# Tuning a nanobody against a Penicillium cyanovirin-N domain

The starting design is a nanobody that sits against the strands and loops of a cyanovirin-N domain-containing protein from Penicillium. Every structure and binding effect described here is a computational prediction, not a measurement.

Target: MRLNLPLVLGMATSASALWSVTYYTASDCSGAGKEIGGFEAGCQALETGTKSVMVSTDSGNNITLSTGINCNSPYEDPIPSEVTGRCVNAAIRSFLSY

Starting nanobody: QWQLVESGGGLVQAGGSLRLSCTASGRTFSEYAMGWYRQTAGNEREWVAYIFPNGKIVYADSVKGRFTISRDNAKNTVYLQMNSLKPEDTAVYYCAAFRTRSSGNIKIIVDMSWGQGTPVTVSS

A model of the two together, with the target as the first chain:
Amino acid sequence: MRLNLPLVLGMATSASALWSVTYYTASDCSGAGKEIGGFEAGCQALETGTKSVMVSTDSGNNITLSTGINCNSPYEDPIPSEVTGRCVNAAIRSFLSY
Amino acid sequence: QWQLVESGGGLVQAGGSLRLSCTASGRTFSEYAMGWYRQTAGNEREWVAYIFPNGKIVYADSVKGRFTISRDNAKNTVYLQMNSLKPEDTAVYYCAAFRTRSSGNIKIIVDMSWGQGTPVTVSS
Repeated sequence: MRLNLPLVLGMATSASALWSVTYYTASDCSGAGKEIGGFEAGCQALETGTKSVMVSTDSGNNITLSTGINCNSPYEDPIPSEVTGRCVNAAIRSFLSY
Repeated sequence: QWQLVESGGGLVQAGGSLRLSCTASGRTFSEYAMGWYRQTAGNEREWVAYIFPNGKIVYADSVKGRFTISRDNAKNTVYLQMNSLKPEDTAVYYCAAFRTRSSGNIKIIVDMSWGQGTPVTVSS
């Protein structure tokens, strides 16, 4: 559907829609999540209590996850994603887009 | 692991300039993302700027247009040129280095190192 038609229009007007991070207070990216997208490059905070995150990005944008505030801590979990693909089961506190 | 050593901090008047340097020892510097953070008493370290291996650069809004980050991979050194300094820029400035590992579209910080910090005081 969105492949056919007003794609040009949508793509042309959405300067910041090329990536998003959705964070969840439940594991496995389940339940209602909160989405952050449309921000310029930089470090963004997530709410305390986050247990999982889902990342959506295109080939030109990178999302790097951190377990600390202000993107200041490495992710120590030996399994980057327990659920297939893009869901990360970890207490992510911030992420870096660039 | 490897060591990061900052230099160039000091006392400067508002409106002035300083250039910070951070030299890494003994590793393949070009594979690392480099960044500057700063910290005031009683607060957490906050990011200031990043420069990535692919050449992308990111600034915090509070320093955009005044600070410039750069790197010289041949010297294993990252720089922070700080212009138009304000009293609110007073902090201990830390160099940070990190690598990421990819899992599909997701990147994860897997190695992060800090320098000892270099104090910067901006007086009015």

Numbering is sequential along each chain, with no antibody scheme. Residues are the nanobody's unless marked as the target's.

In CDR3, Ile106 nestles against target Val55, Leu65 and Val88, while Lys107 pairs its backbone with target Ile63. Ile108 rests on target Tyr75, and Ile109 on target Thr64 and Pro74. In CDR2, Tyr50, Phe52 and Lys56 together cover target Leu96 and Tyr98, and Val58 meets target Ala41. Framework residues Tyr37, Glu44 and Trp47 extend the interface.

## Valine 58 to leucine, phenylalanine 98 to isoleucine, isoleucine 109 to leucine

This variant is predicted to engage the target less strongly than the starting design, which remains the template. No reliable pose emerges. All three side chains stay hydrophobic, so shape may be the issue, perhaps where Ile109 fits against target Thr64 and Pro74.

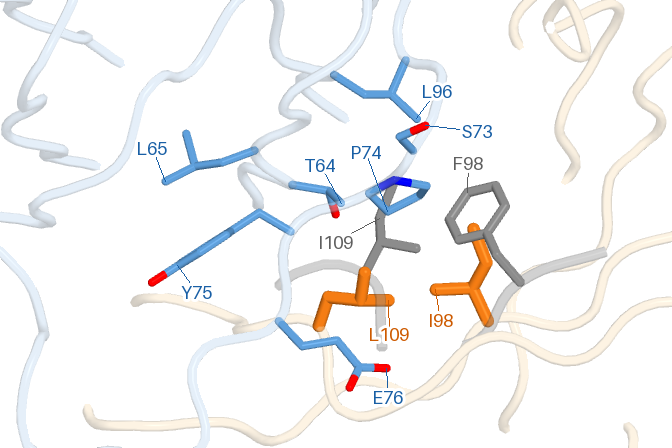
Isoleucine 109 to leucine and phenylalanine 98 to isoleucine near target Thr64, Pro74 and Leu96, with old side chains gray, new ones orange and target residues blue. Throughout, dashed lines are the polar contacts of just the one model drawn; only those that persist from model to model count as bonds in the text.

## Phenylalanine 52 to arginine, asparagine 105 to glutamine

The modelled grip loosens, and the variant cannot be placed with confidence. Asn105 only grazes the target in the template, so the likelier cost is putting a charge where the Phe52 ring covers target Leu96 and Tyr98.

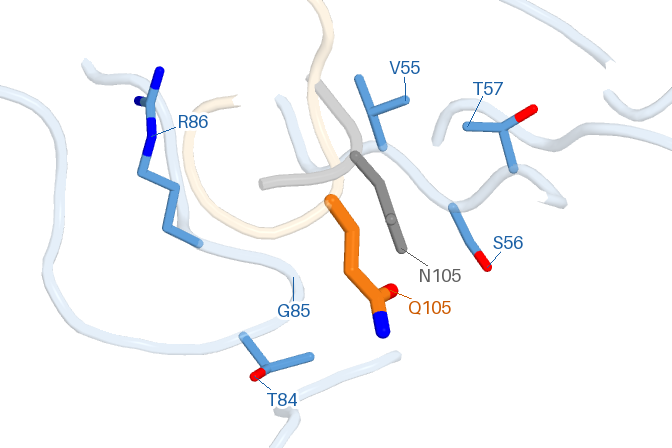
Asparagine 105 to glutamine near target Thr57 and Arg86.

## Lysine 56 to tryptophan, valine 58 to tyrosine, isoleucine 106 to aspartate

Following these mutations, predicted binding is greatly reduced, with no dependable pose. Aspartate would be costly to bury among the hydrophobic neighbours of Ile106. Tryptophan also lacks the amine that lets Lys56 hydrogen-bond to the backbone of target Tyr98.

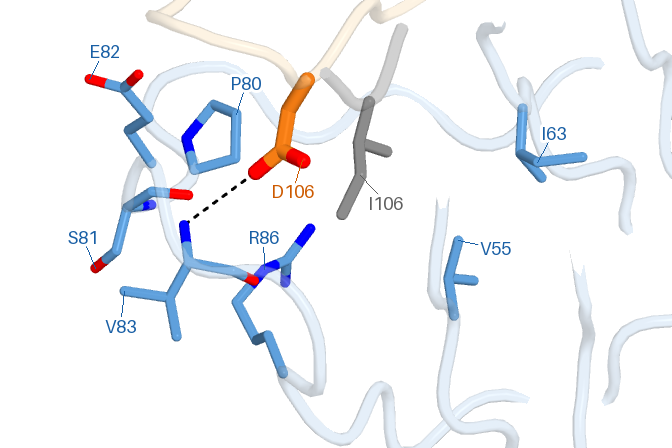
Isoleucine 106 to aspartate near target Val55 and Ile63.

## Phenylalanine 52 to isoleucine, isoleucine 106 to leucine, isoleucine 108 to threonine

These mutations are expected to weaken binding. The new contacts are uncertain, but three packing residues change at once: one loses its ring, another shifts its branch, and the one against target Tyr75 turns polar. Any could be responsible.

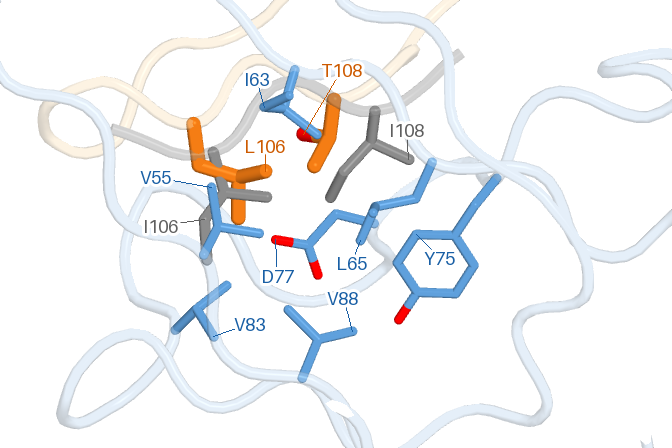
Isoleucine 106 to leucine and isoleucine 108 to threonine near target Val55, Leu65 and Tyr75.

## Phenylalanine 52 to leucine, arginine 101 to threonine, serine 103 to leucine

The variant is computed to bind less strongly than the template, and its placement is unresolved. Arg101 and Ser103 merely brush the area around target Pro80, so suspicion falls on losing the broad aromatic face of Phe52.

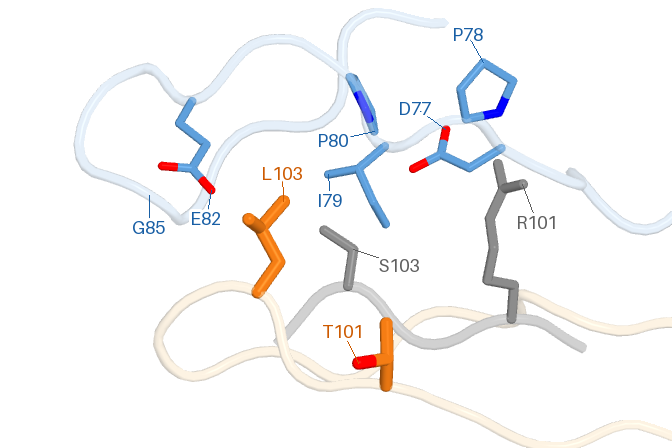
Serine 103 to leucine and arginine 101 to threonine near target Asp77 and Pro80.

## Valine 58 to tyrosine, isoleucine 109 to threonine

The predicted grip loosens sharply, leaving no trustworthy pose to inspect. Tyrosine may crowd target Ala41, while threonine offers less nonpolar surface to target Thr64 and Pro74.

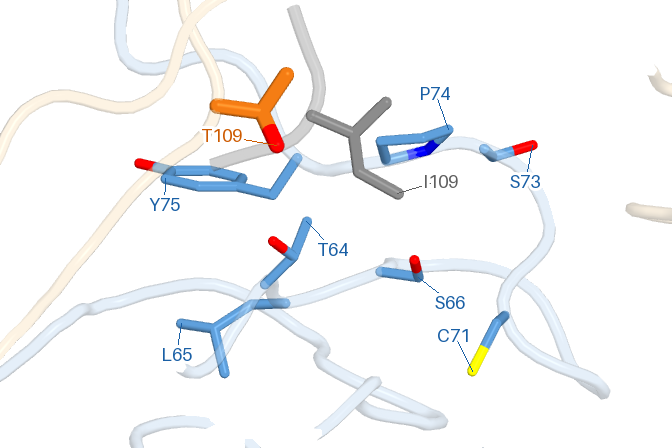
Isoleucine 109 to threonine near target Thr64 and Pro74.

## Serine 103 to phenylalanine, isoleucine 108 to valine

Following this pair, predicted binding is enhanced, and the variant becomes the template. Ser103 hardly reaches the target, whereas Phe103 lies against target Ile79. Val108 keeps target Tyr75 and adds target Leu65, whose backbone now pairs with Ile109. Either the added hydrophobic contact or the better backbone pairing could explain the gain.

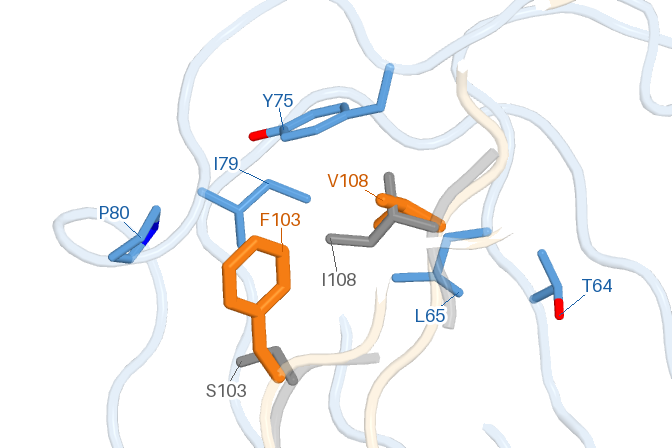
Isoleucine 108 to valine and serine 103 to phenylalanine near target Leu65, Tyr75 and Ile79.

## Phenylalanine 103 to glycine, lysine 107 to leucine, isoleucine 109 to proline

These mutations are expected to weaken binding. Glycine gives up target Ile79, and leucine cannot make lysine's hydrogen bond to target Asn62. Proline, which has no backbone NH, loses the pairing of Ile109 with target Leu65 and Tyr75, plausibly an important cost.

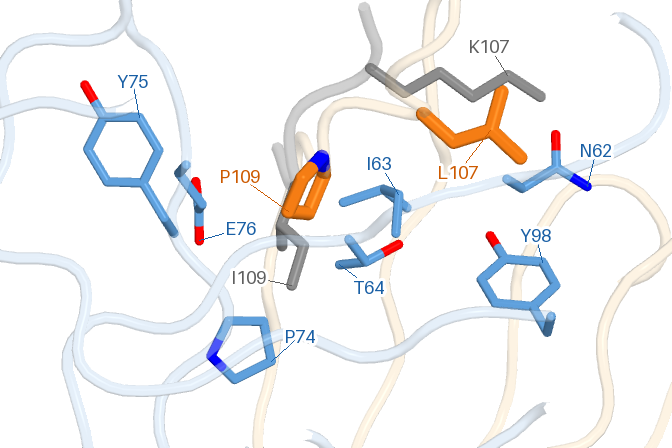
Isoleucine 109 to proline and lysine 107 to leucine near target Asn62, Thr64 and Tyr75, with the old binder overlaid on the new pose.

## Phenylalanine 52 to valine, valine 58 to alanine, valine 108 to isoleucine

This variant is predicted to engage far less strongly than the template, without a convincing pose. The starting design accommodates Ile108, so shrinking the two CDR2 side chains over target Leu96, Tyr98 and Ala41 seems the likelier cause.

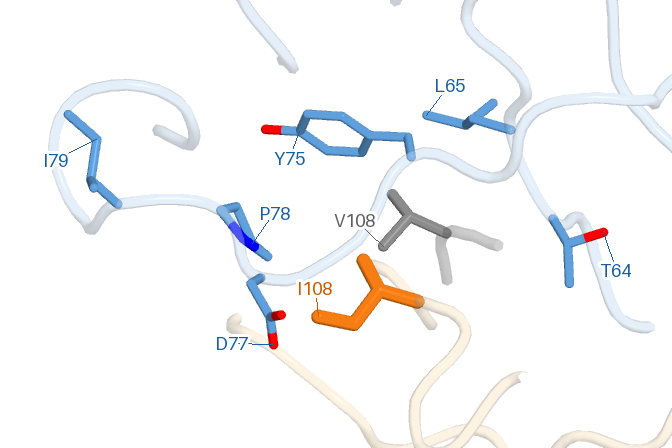
Valine 108 to isoleucine near target Leu65 and Tyr75.

## Arginine 101 to tyrosine, lysine 107 to phenylalanine, valine 108 to isoleucine

The modelled grip tightens, and all three mutations enter the template. Tyr101 settles on target Ile79, which arginine only skims, although Phe103 loses that contact. Phe107 trades a hydrogen bond to target Asn62 for packing, and the longer Ile108 reaches target Pro80. Better coverage of this nonpolar stretch may help, but no mutation is tested alone.

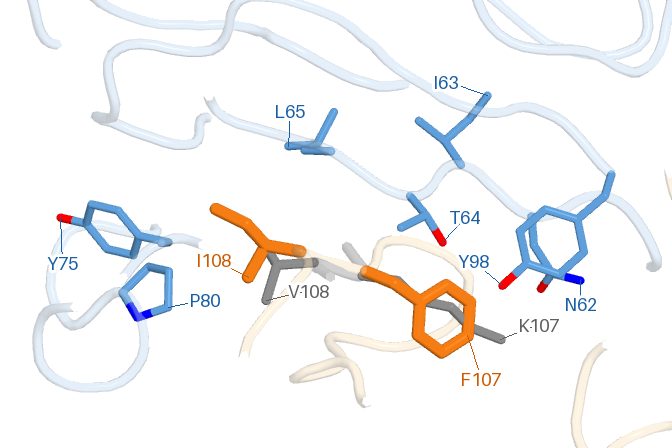
Lysine 107 to phenylalanine and valine 108 to isoleucine near target Asn62, Tyr75 and Pro80.

## Valine 58 to alanine, phenylalanine 103 to glycine, phenylalanine 107 to leucine

With these mutations, computed binding is reduced. Ala58 falls short of target Tyr98, while Leu107 loses packing against target Thr64 and backbone pairing with target Leu65. Asn105 also unpairs from target Ile63, suggesting a less well seated CDR3. Position 103 is marginal before and after.

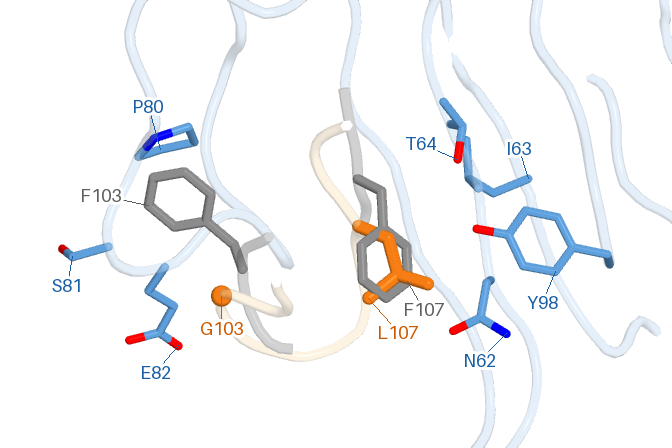
Phenylalanine 107 to leucine and phenylalanine 103 to glycine near target Asn62, Thr64 and Pro80.

## Phenylalanine 52 to valine, tyrosine 101 to serine, phenylalanine 103 to serine

This set is expected to weaken binding greatly. Val52 keeps target Tyr98 but loses target Leu96, and Ser101 no longer covers target Ile79. Trp47 picks up target Leu96, apparently without making up for the missing rings.

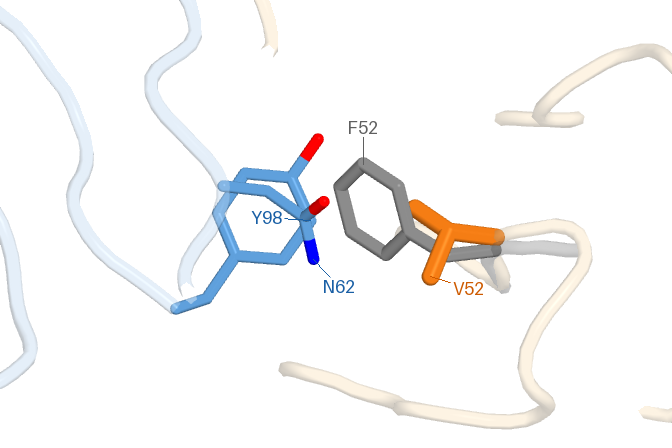
Phenylalanine 52 to valine near target Asn62 and Tyr98, with the old binder overlaid on the new pose.

## Tyrosine 101 to arginine, phenylalanine 107 to lysine, isoleucine 108 to leucine

The variant is predicted to bind far less strongly than the template. Lys107 preserves the contacts of Phe107, which points toward the other mutations: Arg101 only grazes target Ile79, and Leu108 misses target Pro80. The backbone bond from Asn105 to target Ile63 also disappears.

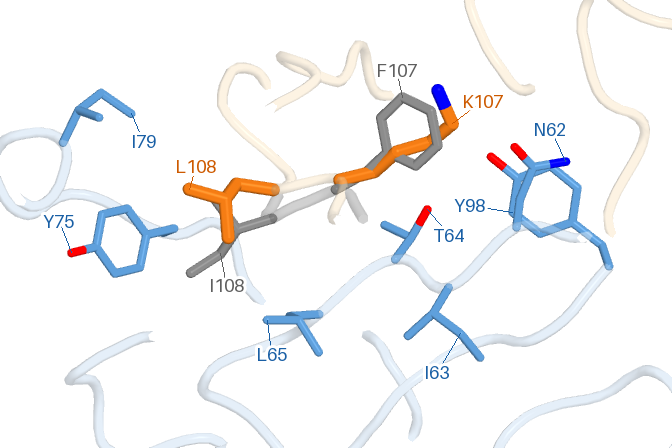
Phenylalanine 107 to lysine and isoleucine 108 to leucine near target Asn62, Leu65 and Tyr75.

## Tyrosine 50 to isoleucine, phenylalanine 107 to tryptophan, isoleucine 108 to proline

The computed grip loosens markedly, and the pose becomes uncertain. Proline may distort the segment that pairs with target Ile63 and Leu65. The bulk of tryptophan, or removing the Tyr50 ring from target Leu96, could contribute too.

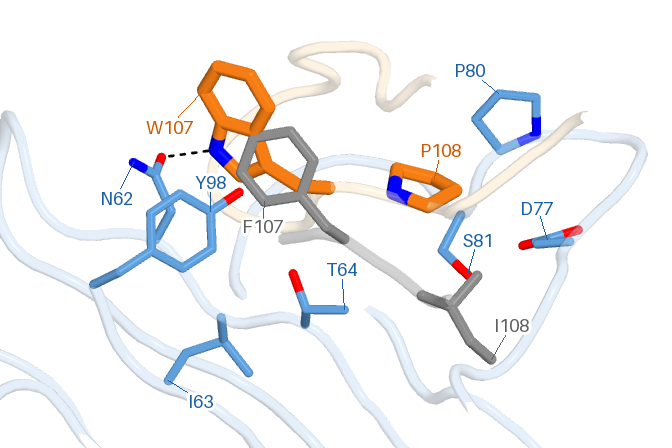
Phenylalanine 107 to tryptophan and isoleucine 108 to proline near target Asn62, Thr64 and Pro80.

## Serine 102 to glycine, phenylalanine 103 to serine, phenylalanine 107 to lysine

Following these mutations, predicted binding is enhanced, and the template takes all three. Their own contacts do not explain it: Gly102 and Ser103 have no lasting partner, and Lys107 keeps only the backbone bonds. Elsewhere, Phe98 gains target Leu96 and Asn105 gains target Asn62, while Ile108 loses target Pro80. Glycine may let the loop settle differently.

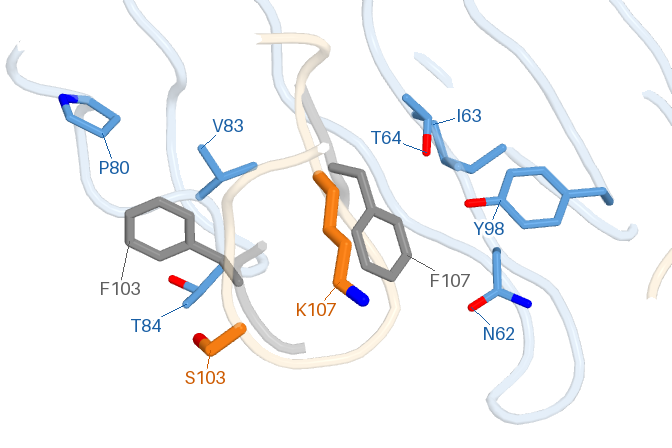
Phenylalanine 107 to lysine and phenylalanine 103 to serine near target Asn62, Ile63 and Pro80.

## Asparagine 54 to aspartate, lysine 107 to glutamate

This pair is expected to weaken binding, so the template stays. Glu107 retains the backbone pairing, but Asp54 loses asparagine's faint contacts, and Lys56 loses its hydrogen bonds to the backbone of target Gly60 and Tyr98. The added negative charges may draw Lys56 away.

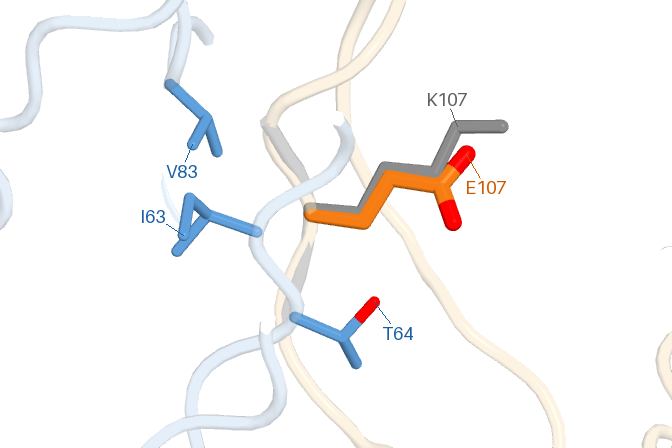
Lysine 107 to glutamate near target Ile63 and Thr64.

## The resulting design

Best design overall: QWQLVESGGGLVQAGGSLRLSCTASGRTFSEYAMGWYRQTAGNEREWVAYIFPNGKIVYADSVKGRFTISRDNAKNTVYLQMNSLKPEDTAVYYCAAFRTYGSGNIKIIVDMSWGQGTPVTVSS

It is predicted to bind far better than the start, with a confidently modelled interface. Positions 103, 107 and 108 are back to their original residues, leaving only arginine 101 to tyrosine and serine 102 to glycine. Neither is among the main final contacts, so they may act through the shape of CDR3.

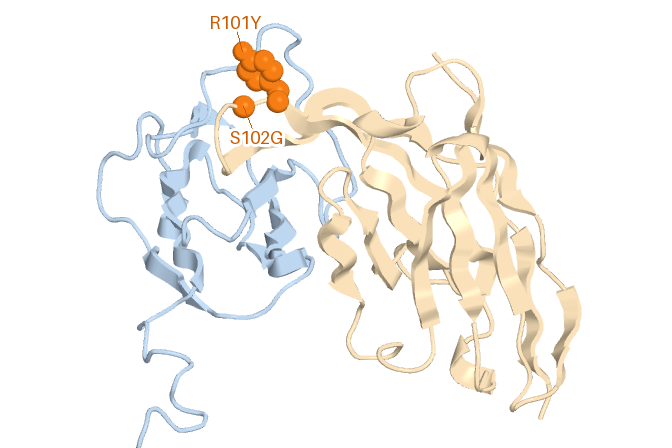
The final complex, with the target pale blue, the nanobody pale orange and the changes at positions 101 and 102 as orange spheres.

## What this target wants from a binder

The predictions favor a CDR3 whose backbone pairs with target Ile63, Leu65 and Tyr75 through Asn105, Lys107 and Ile109. Beta-branched hydrophobic side chains supply the packing: isoleucine at 106 and 109, and isoleucine or valine at 108. Position 107 accepts lysine or phenylalanine. Earlier in the loop, tyrosine at 101 and glycine at 102 are favored, and 103 needs no ring.

In CDR2, they favor aromatic Tyr50 and Phe52 over target Leu96, Lys56 for hydrogen bonds to the target backbone, and a compact valine at 58. Framework Tyr37, Glu44, Arg45 and Trp114 hold the target loop from Ile69 to Asn72, while Trp47 covers target Gly42 and Cys43, though no variant tests them.

Predicted binding falls in every variant that replaces Phe52, Val58, Ile106 or Ile109, puts proline at 108 or 109, or puts an acidic residue at 106 or 107. These are the changes to avoid, bearing in mind that each is tested only alongside other mutations.